Biochemist: A methionine on the target's helix sits in the middle of this site, with a tryptophan one turn away. The target is a bacterial DUF3303 domain-containing protein: MGQMYLHRFAYRDGVAKAEIDAAWAEAMRTFAKSGNWGGVERGITHHKTYGTSWGGYVLFEADDPEALARYQAYQLQHYAHAVEITIEPLYDMDSALADAIGSWR

The starting design is a 92-residue minibinder: MKKKEIYTDEEFEELLEDFIDELMEIDDIEDLIDYAKEFAEENFDGELKELALKLIEEFKKQAVNSPVHHAAAGLVMILQKARKEVEKKKNQ

Computed backbone of the complex, before any changes:
């Protein structure tokens, strides 16, 4: 019952390995504590994390705009020095079409 | 030192912090996987141990070409997932 989001992170050029390692150590501790990469106690549901050669993607769900804002603020405050961050809403086009077809029939 | 199947939230968080500290000292995927299995064998019991080891073995199949810190993050996610699944089963 929340809104799905795609969180993309890409490693910045010129960031020292030690800074990237420290960011991951902090991120892992955050995830261990809250179950999501934003450290949000309520209103964020983690779905998937994908690693790539340049960074990765996180698929998550936010129950309301305040939960999303906390998630996003945490990412910017703690990791923006090491990664470029974007978060954008996702819409399930296939599910919406299937529902419309089912209603028409 | 004592193996447990059930941890409080505080106990498990502290356990994972120790796990993370050790993972950050490992720079090889196969060594990460071996350490995670050893960690589960030494600290988990019952269904928690069984599921954790199963998930680590499945993760190994896809982790071999990952950057080391991505694999480490994946292992943390796996232990957390194993705990949540065992807790969900016991609350049925």
């Amino acid at each position: 019952m929340g809104q799905m989001y795609l969180h993309r992170f890409a490693y910045r050029d010129g960031v020292a390995k030690a800074e990237i390692d420290a960011a991951w150590a902090e991120a892992m501790r955050t995830f261990a504590k809250s179950g999501n990469w934003g450290g949000v106690e309520r209103g964020i549901t983690h779905h998937k994390t994908y690693g790539t050669s340049w960074g990765g993607y996180v698929l998550f769900e936010a129950d309301d705009p305040e939960a999303l804002a906390r998630y996003q603020a945490y990412q910017l405050q703690h990791y923006a020095h090491a990664v470029e961050i974007t978060i954008e809403p996702l819409y399930d086009m296939d599910s919406a079409l299937a529902d419309a077809i089912g209603s028409w029939r | 030192m004592k193996k447990k199947e059930i941890y409080t939230d505080e106990e498990f968080e502290e356990l994972l912090e120790d796990f993370i500290d050790e993972l950050m000292e490992i720079d090889d995927i196969e060594d990460l996987i071996d350490y995670a299995k050893e960690f589960a064998e030494e600290n988990f019991d019952g269904e928690l141990k069984e599921l954790a080891l199963k998930l680590i073995e499945e993760f190994k199949k896809q982790a071999v070409n990952s950057p080391v810190h991505h694999a480490a993050a994946g292992l943390v996610m796996i232990l957390q997932k194993a705990r949540k699944e065992v807790e969900k089963k016991k609350n049925q």

Structural biologist: That is target Met28, and binder helices 1 and 4 meet over it. All the structures and outcomes here come from prediction, with no binding measured.

Biochemist: The first trial is Gln80→Met. Keep or toss?

Structural biologist: Keep; predicted binding improves. Gln80, on binder helix 4, hydrogen-bonds to the backbone of target Ala32. Methionine instead rests against target Phe31 and Ala32, a nonpolar patch that probably suits it better. This variant becomes the parent sequence.

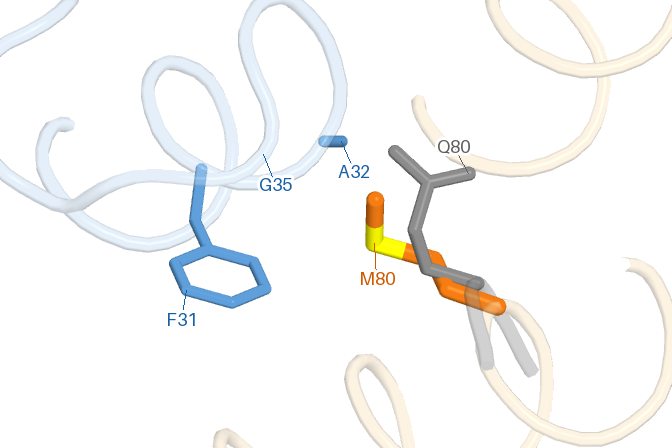
Gln80→Met near target Phe31, Ala32 and Gly35, with the old side chain gray, the new one orange and target residues blue. Each close-up shows one of several predicted models, with close polar atoms joined by dashes; the discussion ignores those that don't recur across predictions.

Biochemist: Does Ile6→Lys hurt binding?

Structural biologist: No, predicted binding is essentially unchanged. Neither side chain at this binder loop position makes lasting contact with the target. The parent sequence keeps Ile6.

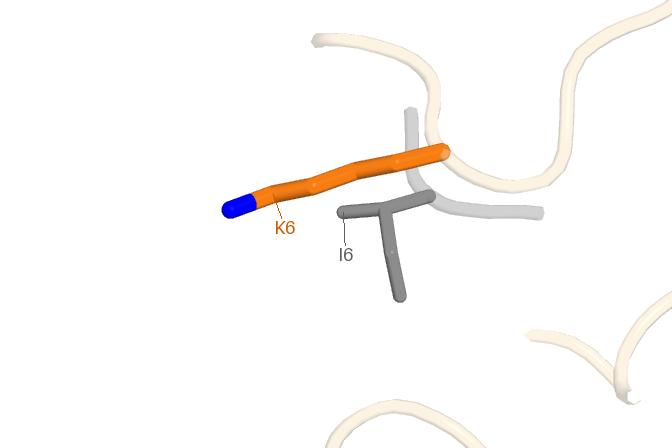
Ile6→Lys, with no target residue close enough to draw.

Biochemist: Claim: Ile20→Ala binds better than the parent sequence. Agree or disagree?

Structural biologist: Disagree; it is predicted to bind far worse. Ile20, on binder helix 1, lies against target Met28 and Arg29. With alanine, no reliable bound arrangement emerges, suggesting that a methyl group is too small to cover that surface.

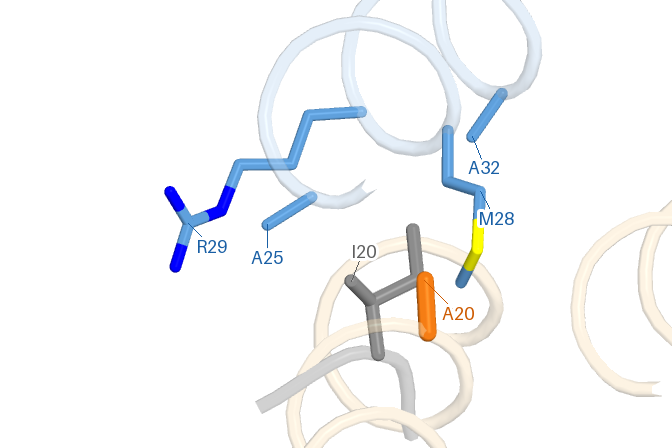
Ile20→Ala beside target Ala25, Met28, Arg29 and Ala32.

Biochemist: Is binding worse or better with His69→Asn?

Structural biologist: Far better, by prediction. In the parent sequence, His69 on helix 4 leans on target Trp24. Asparagine keeps that contact and adds a hydrogen bond to target Asp21, so its compact amide seems well placed to donate to the carboxylate. Asn69 joins Met80 in the parent sequence.

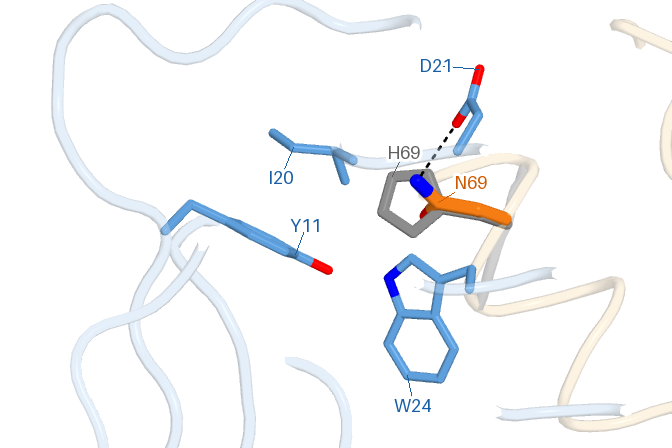
His69→Asn among target Tyr11, Ile20, Asp21 and Trp24.

Biochemist: Does Glu25→Lys make the binder stick better?

Structural biologist: No, modelled binding stays roughly where it was. Although this position is on helix 1, neither residue steadily engages the target, which may be why reversing the charge matters so little. Glu25 stays.

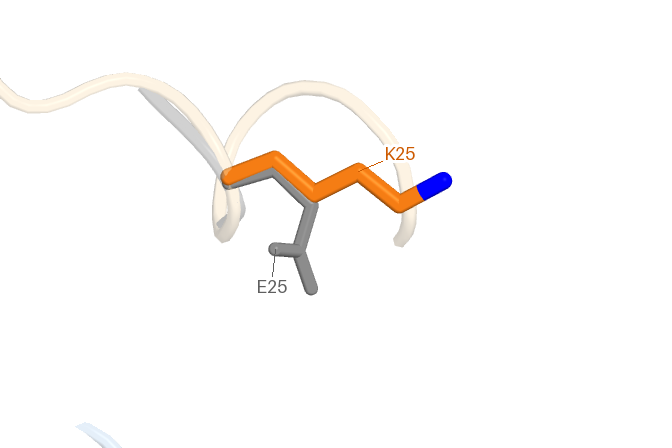
Glu25→Lys, with no target residue within drawing range.

Biochemist: Met24→Asn/Val76→Phe: keep or toss?

Structural biologist: Toss; predicted binding worsens. Binder Met24, on helix 1, covers target Asp21, Ala25 and Met28, whereas asparagine only grazes Asp21 and Ala25. On helix 4, Val76 touches target Met28, and phenylalanine reaches Phe31 and Ala32 as well.

The neighbours shift too. Binder Ile20 picks up target Ala25 and binder Leu23 picks up Met28, but binder Ala72 and Ala73 lose Met28, and Asn69 loses its hydrogen bond. Either mutation, or both, could be responsible.

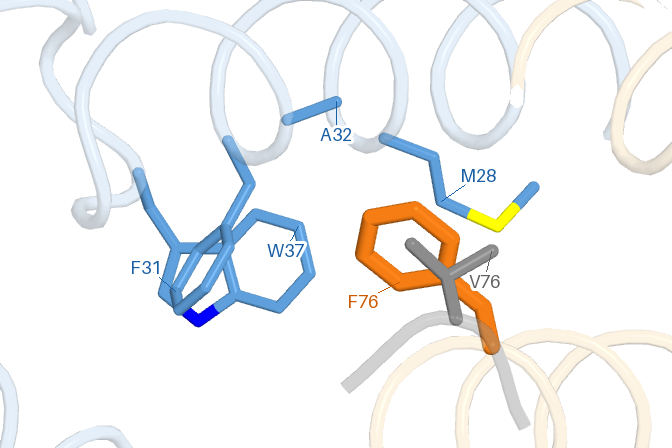
Val76→Phe with target Met28, Phe31, Ala32 and Trp37.

Biochemist: Does Ile20→Glu/Asn69→Ser hurt binding?

Structural biologist: Yes, predicted binding suffers greatly. The binder can no longer be placed with confidence, so its new contacts are unknown. Glutamate puts a charge where isoleucine meets target Met28 and Arg29, and serine may be too short to reach target Asp21. This trial alone cannot separate those effects.

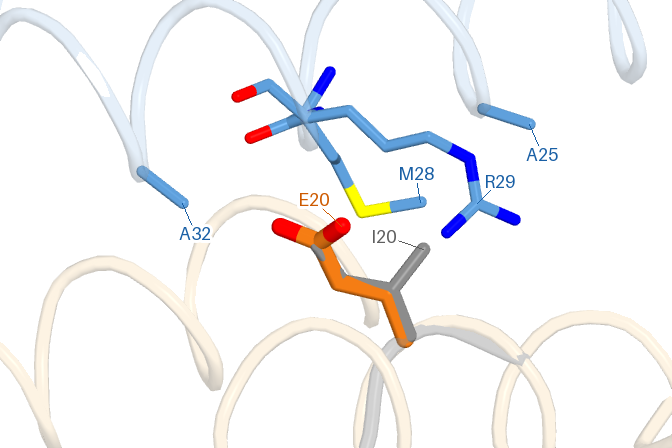
Ile20→Glu, overlaid on the earlier design's pose, near target Ala25, Met28, Arg29 and Ala32.

Biochemist: Claim: Ala72→Leu improves on the parent sequence. Agree or disagree?

Structural biologist: Disagree; computed binding is far worse. Ala72, on binder helix 4, sits against target Met28. Leucine, though larger, hardly brushes it, and binder Met24 loses its contact with Met28 too. I infer that the extra bulk disrupts a close fit.

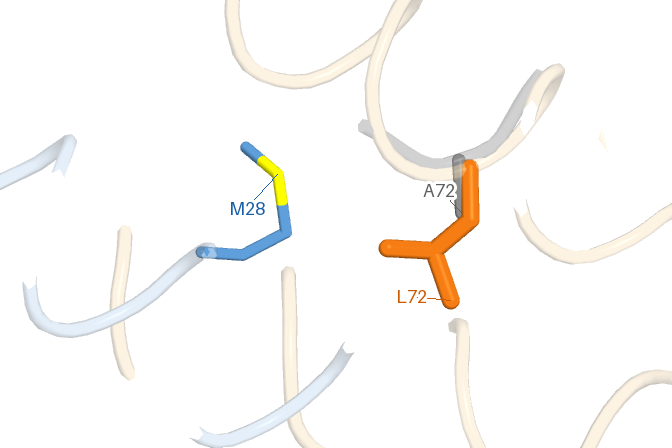
Ala72→Leu next to target Met28.

Biochemist: Is binding worse or better with Asp21→Ala/Ala72→Leu?

Structural biologist: Far worse in the prediction, which settles on no dependable complex. Alanine cannot form the salt bridge that binder Asp21, on helix 1, makes with target Arg29, and leucine again replaces the small residue against target Met28. Leucine alone is already very damaging, so the salt bridge's worth remains unclear.

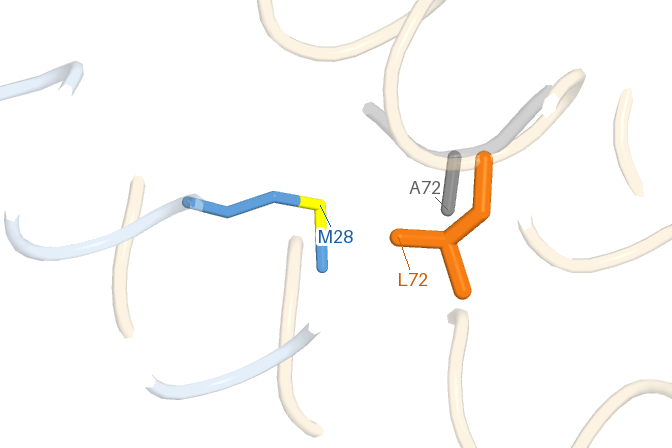
Ala72→Leu in the double mutant, beside target Met28.

Biochemist: Does Ile20→Ala/Asn69→Arg make the binder stick better?

Structural biologist: No, it makes expected binding far worse. The parent sequence's contacts, Ile20 with target Met28 and Arg29 and Asn69 with target Asp21 and Trp24, give way to an uncertain placement. Ile20→Ala does that by itself, so we learn little about the arginine.

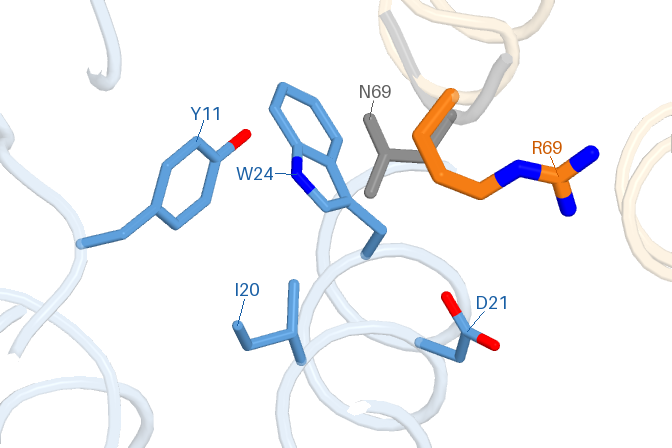
Asn69→Arg with target Tyr11, Ile20, Asp21 and Trp24.

Biochemist: Ile29→Val/Phe59→His: keep or toss?

Structural biologist: Keep; computed binding improves. Binder position 29 is on helix 2 and position 59 on helix 3, and neither has a persistent target contact before or after. The contacts don't explain the gain, and neither mutation can be credited alone. Both enter the parent sequence.

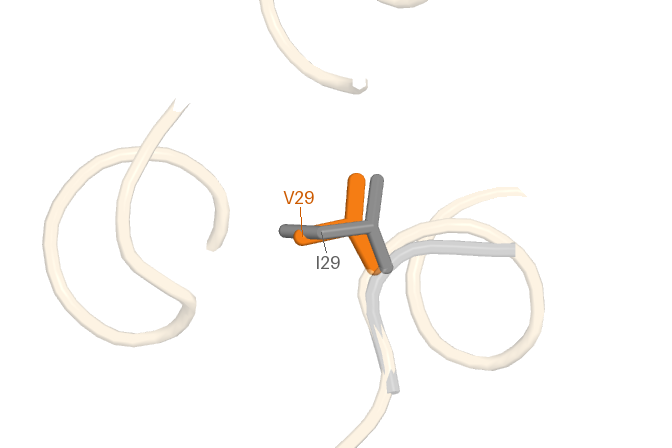
Ile29→Val, with no target residue near enough to show.

Biochemist: Does Ile20→Asp hurt binding?

Structural biologist: Yes, severely, according to the prediction. Isoleucine's packing against target Met28 and Arg29 is replaced by no trustworthy arrangement at all. An acid might in principle pair with Arg29, but this spot appears to need nonpolar bulk.

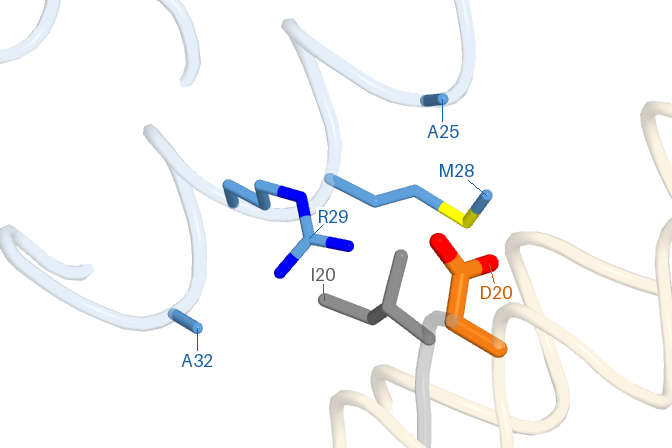
Ile20→Asp facing target Ala25, Met28, Arg29 and Ala32.

Biochemist: Claim: the Ala72→Tyr variant is a better binder than the parent sequence. Agree or disagree?

Structural biologist: Disagree; it is modelled as binding far worse. Tyrosine contacts target Trp24 in place of Met28. Meanwhile binder Met24 comes off target Met28, and binder Asn69 loses its bond to target Asp21. As with leucine, there seems to be too little room.

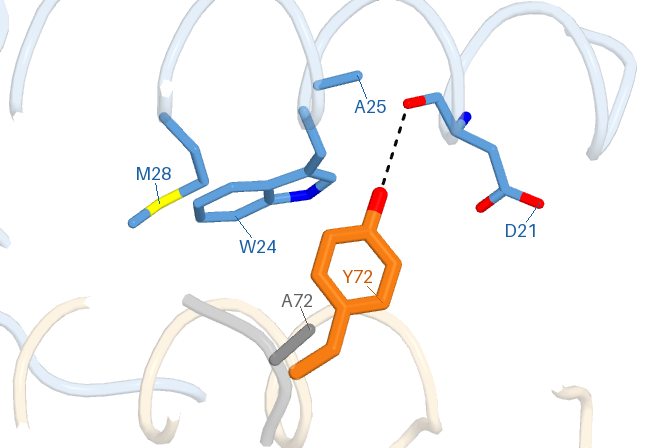
Ala72→Tyr alongside target Asp21, Trp24, Ala25 and Met28.

Biochemist: Is binding worse or better with Asn69→Arg alone?

Structural biologist: Predicted binding is worse. Arginine still touches target Trp24 and trades the hydrogen bond with target Asp21 for a salt bridge, but it also brings positive charge close to target Lys17. That repulsion, perhaps with the cost of ordering a long side chain, may outweigh the new pairing.

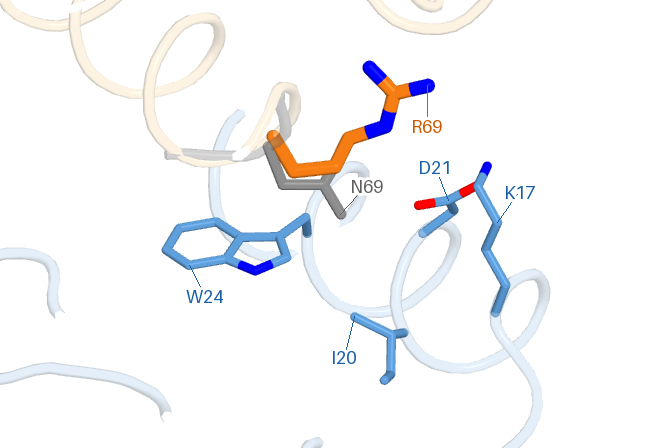
Asn69→Arg near target Lys17, Ile20, Asp21 and Trp24.

Biochemist: Does Ile20→Glu by itself make the binder stick better?

Structural biologist: No, predicted binding is far worse. No convincing complex forms, even with Asn69 intact. Glutamate is longer than aspartate, yet apparently no better a substitute for isoleucine against target Met28 and Arg29.

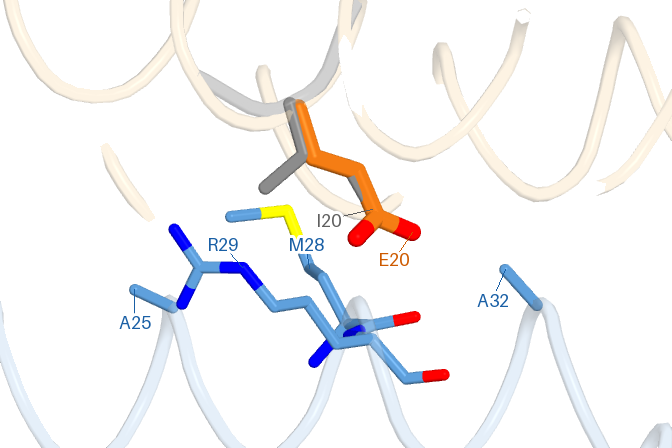
Ile20→Glu, superimposed on the earlier design's pose, with target Ala25, Met28, Arg29 and Ala32.

Biochemist: Ala73→Val: keep or toss?

Structural biologist: Toss; modelled binding worsens. Ala73, on binder helix 4, nestles against target Trp24 and Met28. Valine keeps both and reaches target Trp37, but binder Ala72 loses Met28, and binder Met77 moves from target Thr49 to His46. The branched side chain probably nudges the helix out of its close fit.

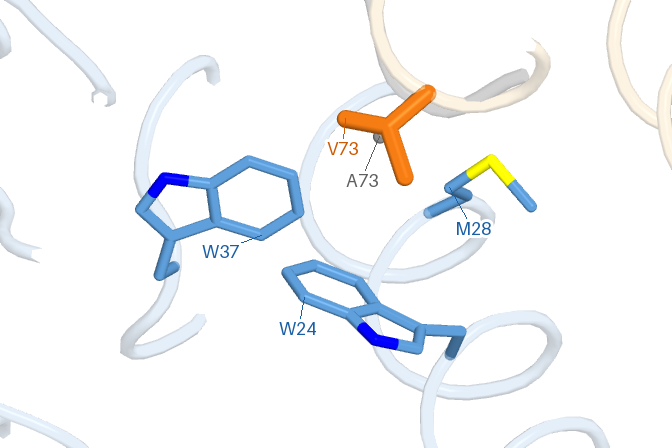
Ala73→Val among target Trp24, Met28 and Trp37.

Biochemist: Which design comes out best overall?

Structural biologist: The one carrying Ile29→Val/Phe59→His/His69→Asn/Gln80→Met. It is predicted to bind far better than the start, with a confidently modelled interface. Its sequence is: MKKKEIYTDEEFEELLEDFIDELMEIDDVEDLIDYAKEFAEENFDGELKELALKLIEEHKKQAVNSPVNHAAAGLVMILMKARKEVEKKKNQ

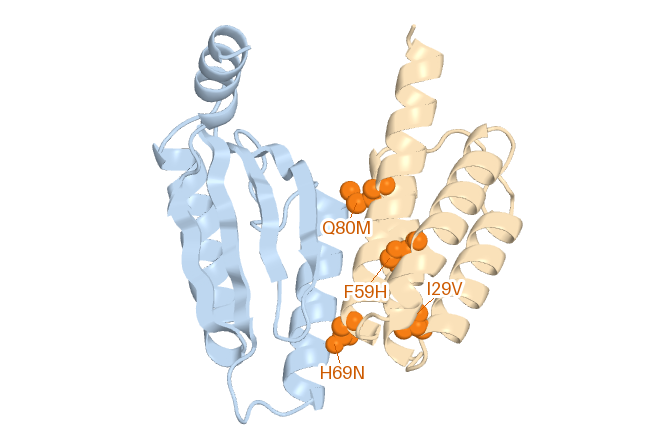
The final complex, with the target pale blue, the binder pale orange and side chains that differ from the start as orange spheres.

Biochemist: So what does this target want from a binder?

Structural biologist: The predictions favor close nonpolar packing around target Met28, with bulky Ile20 from binder helix 1 and small alanines at 72 and 73 from helix 4. Binder Met24 and Val76 complete that patch, though they are only tested together. To either side, the predictions favor a compact hydrogen-bond donor, Asn69, for target Asp21, and a hydrophobic Met80 for target Phe31 and Ala32. Binder Glu13, Leu16, Asp21, His70 and Met77 also make contacts, but no trial isolates their value.

Avoid shrinking binder Ile20 to alanine or making it acidic, enlarging Ala72 or Ala73, or placing a long, positive side chain at binder position 69 near target Lys17.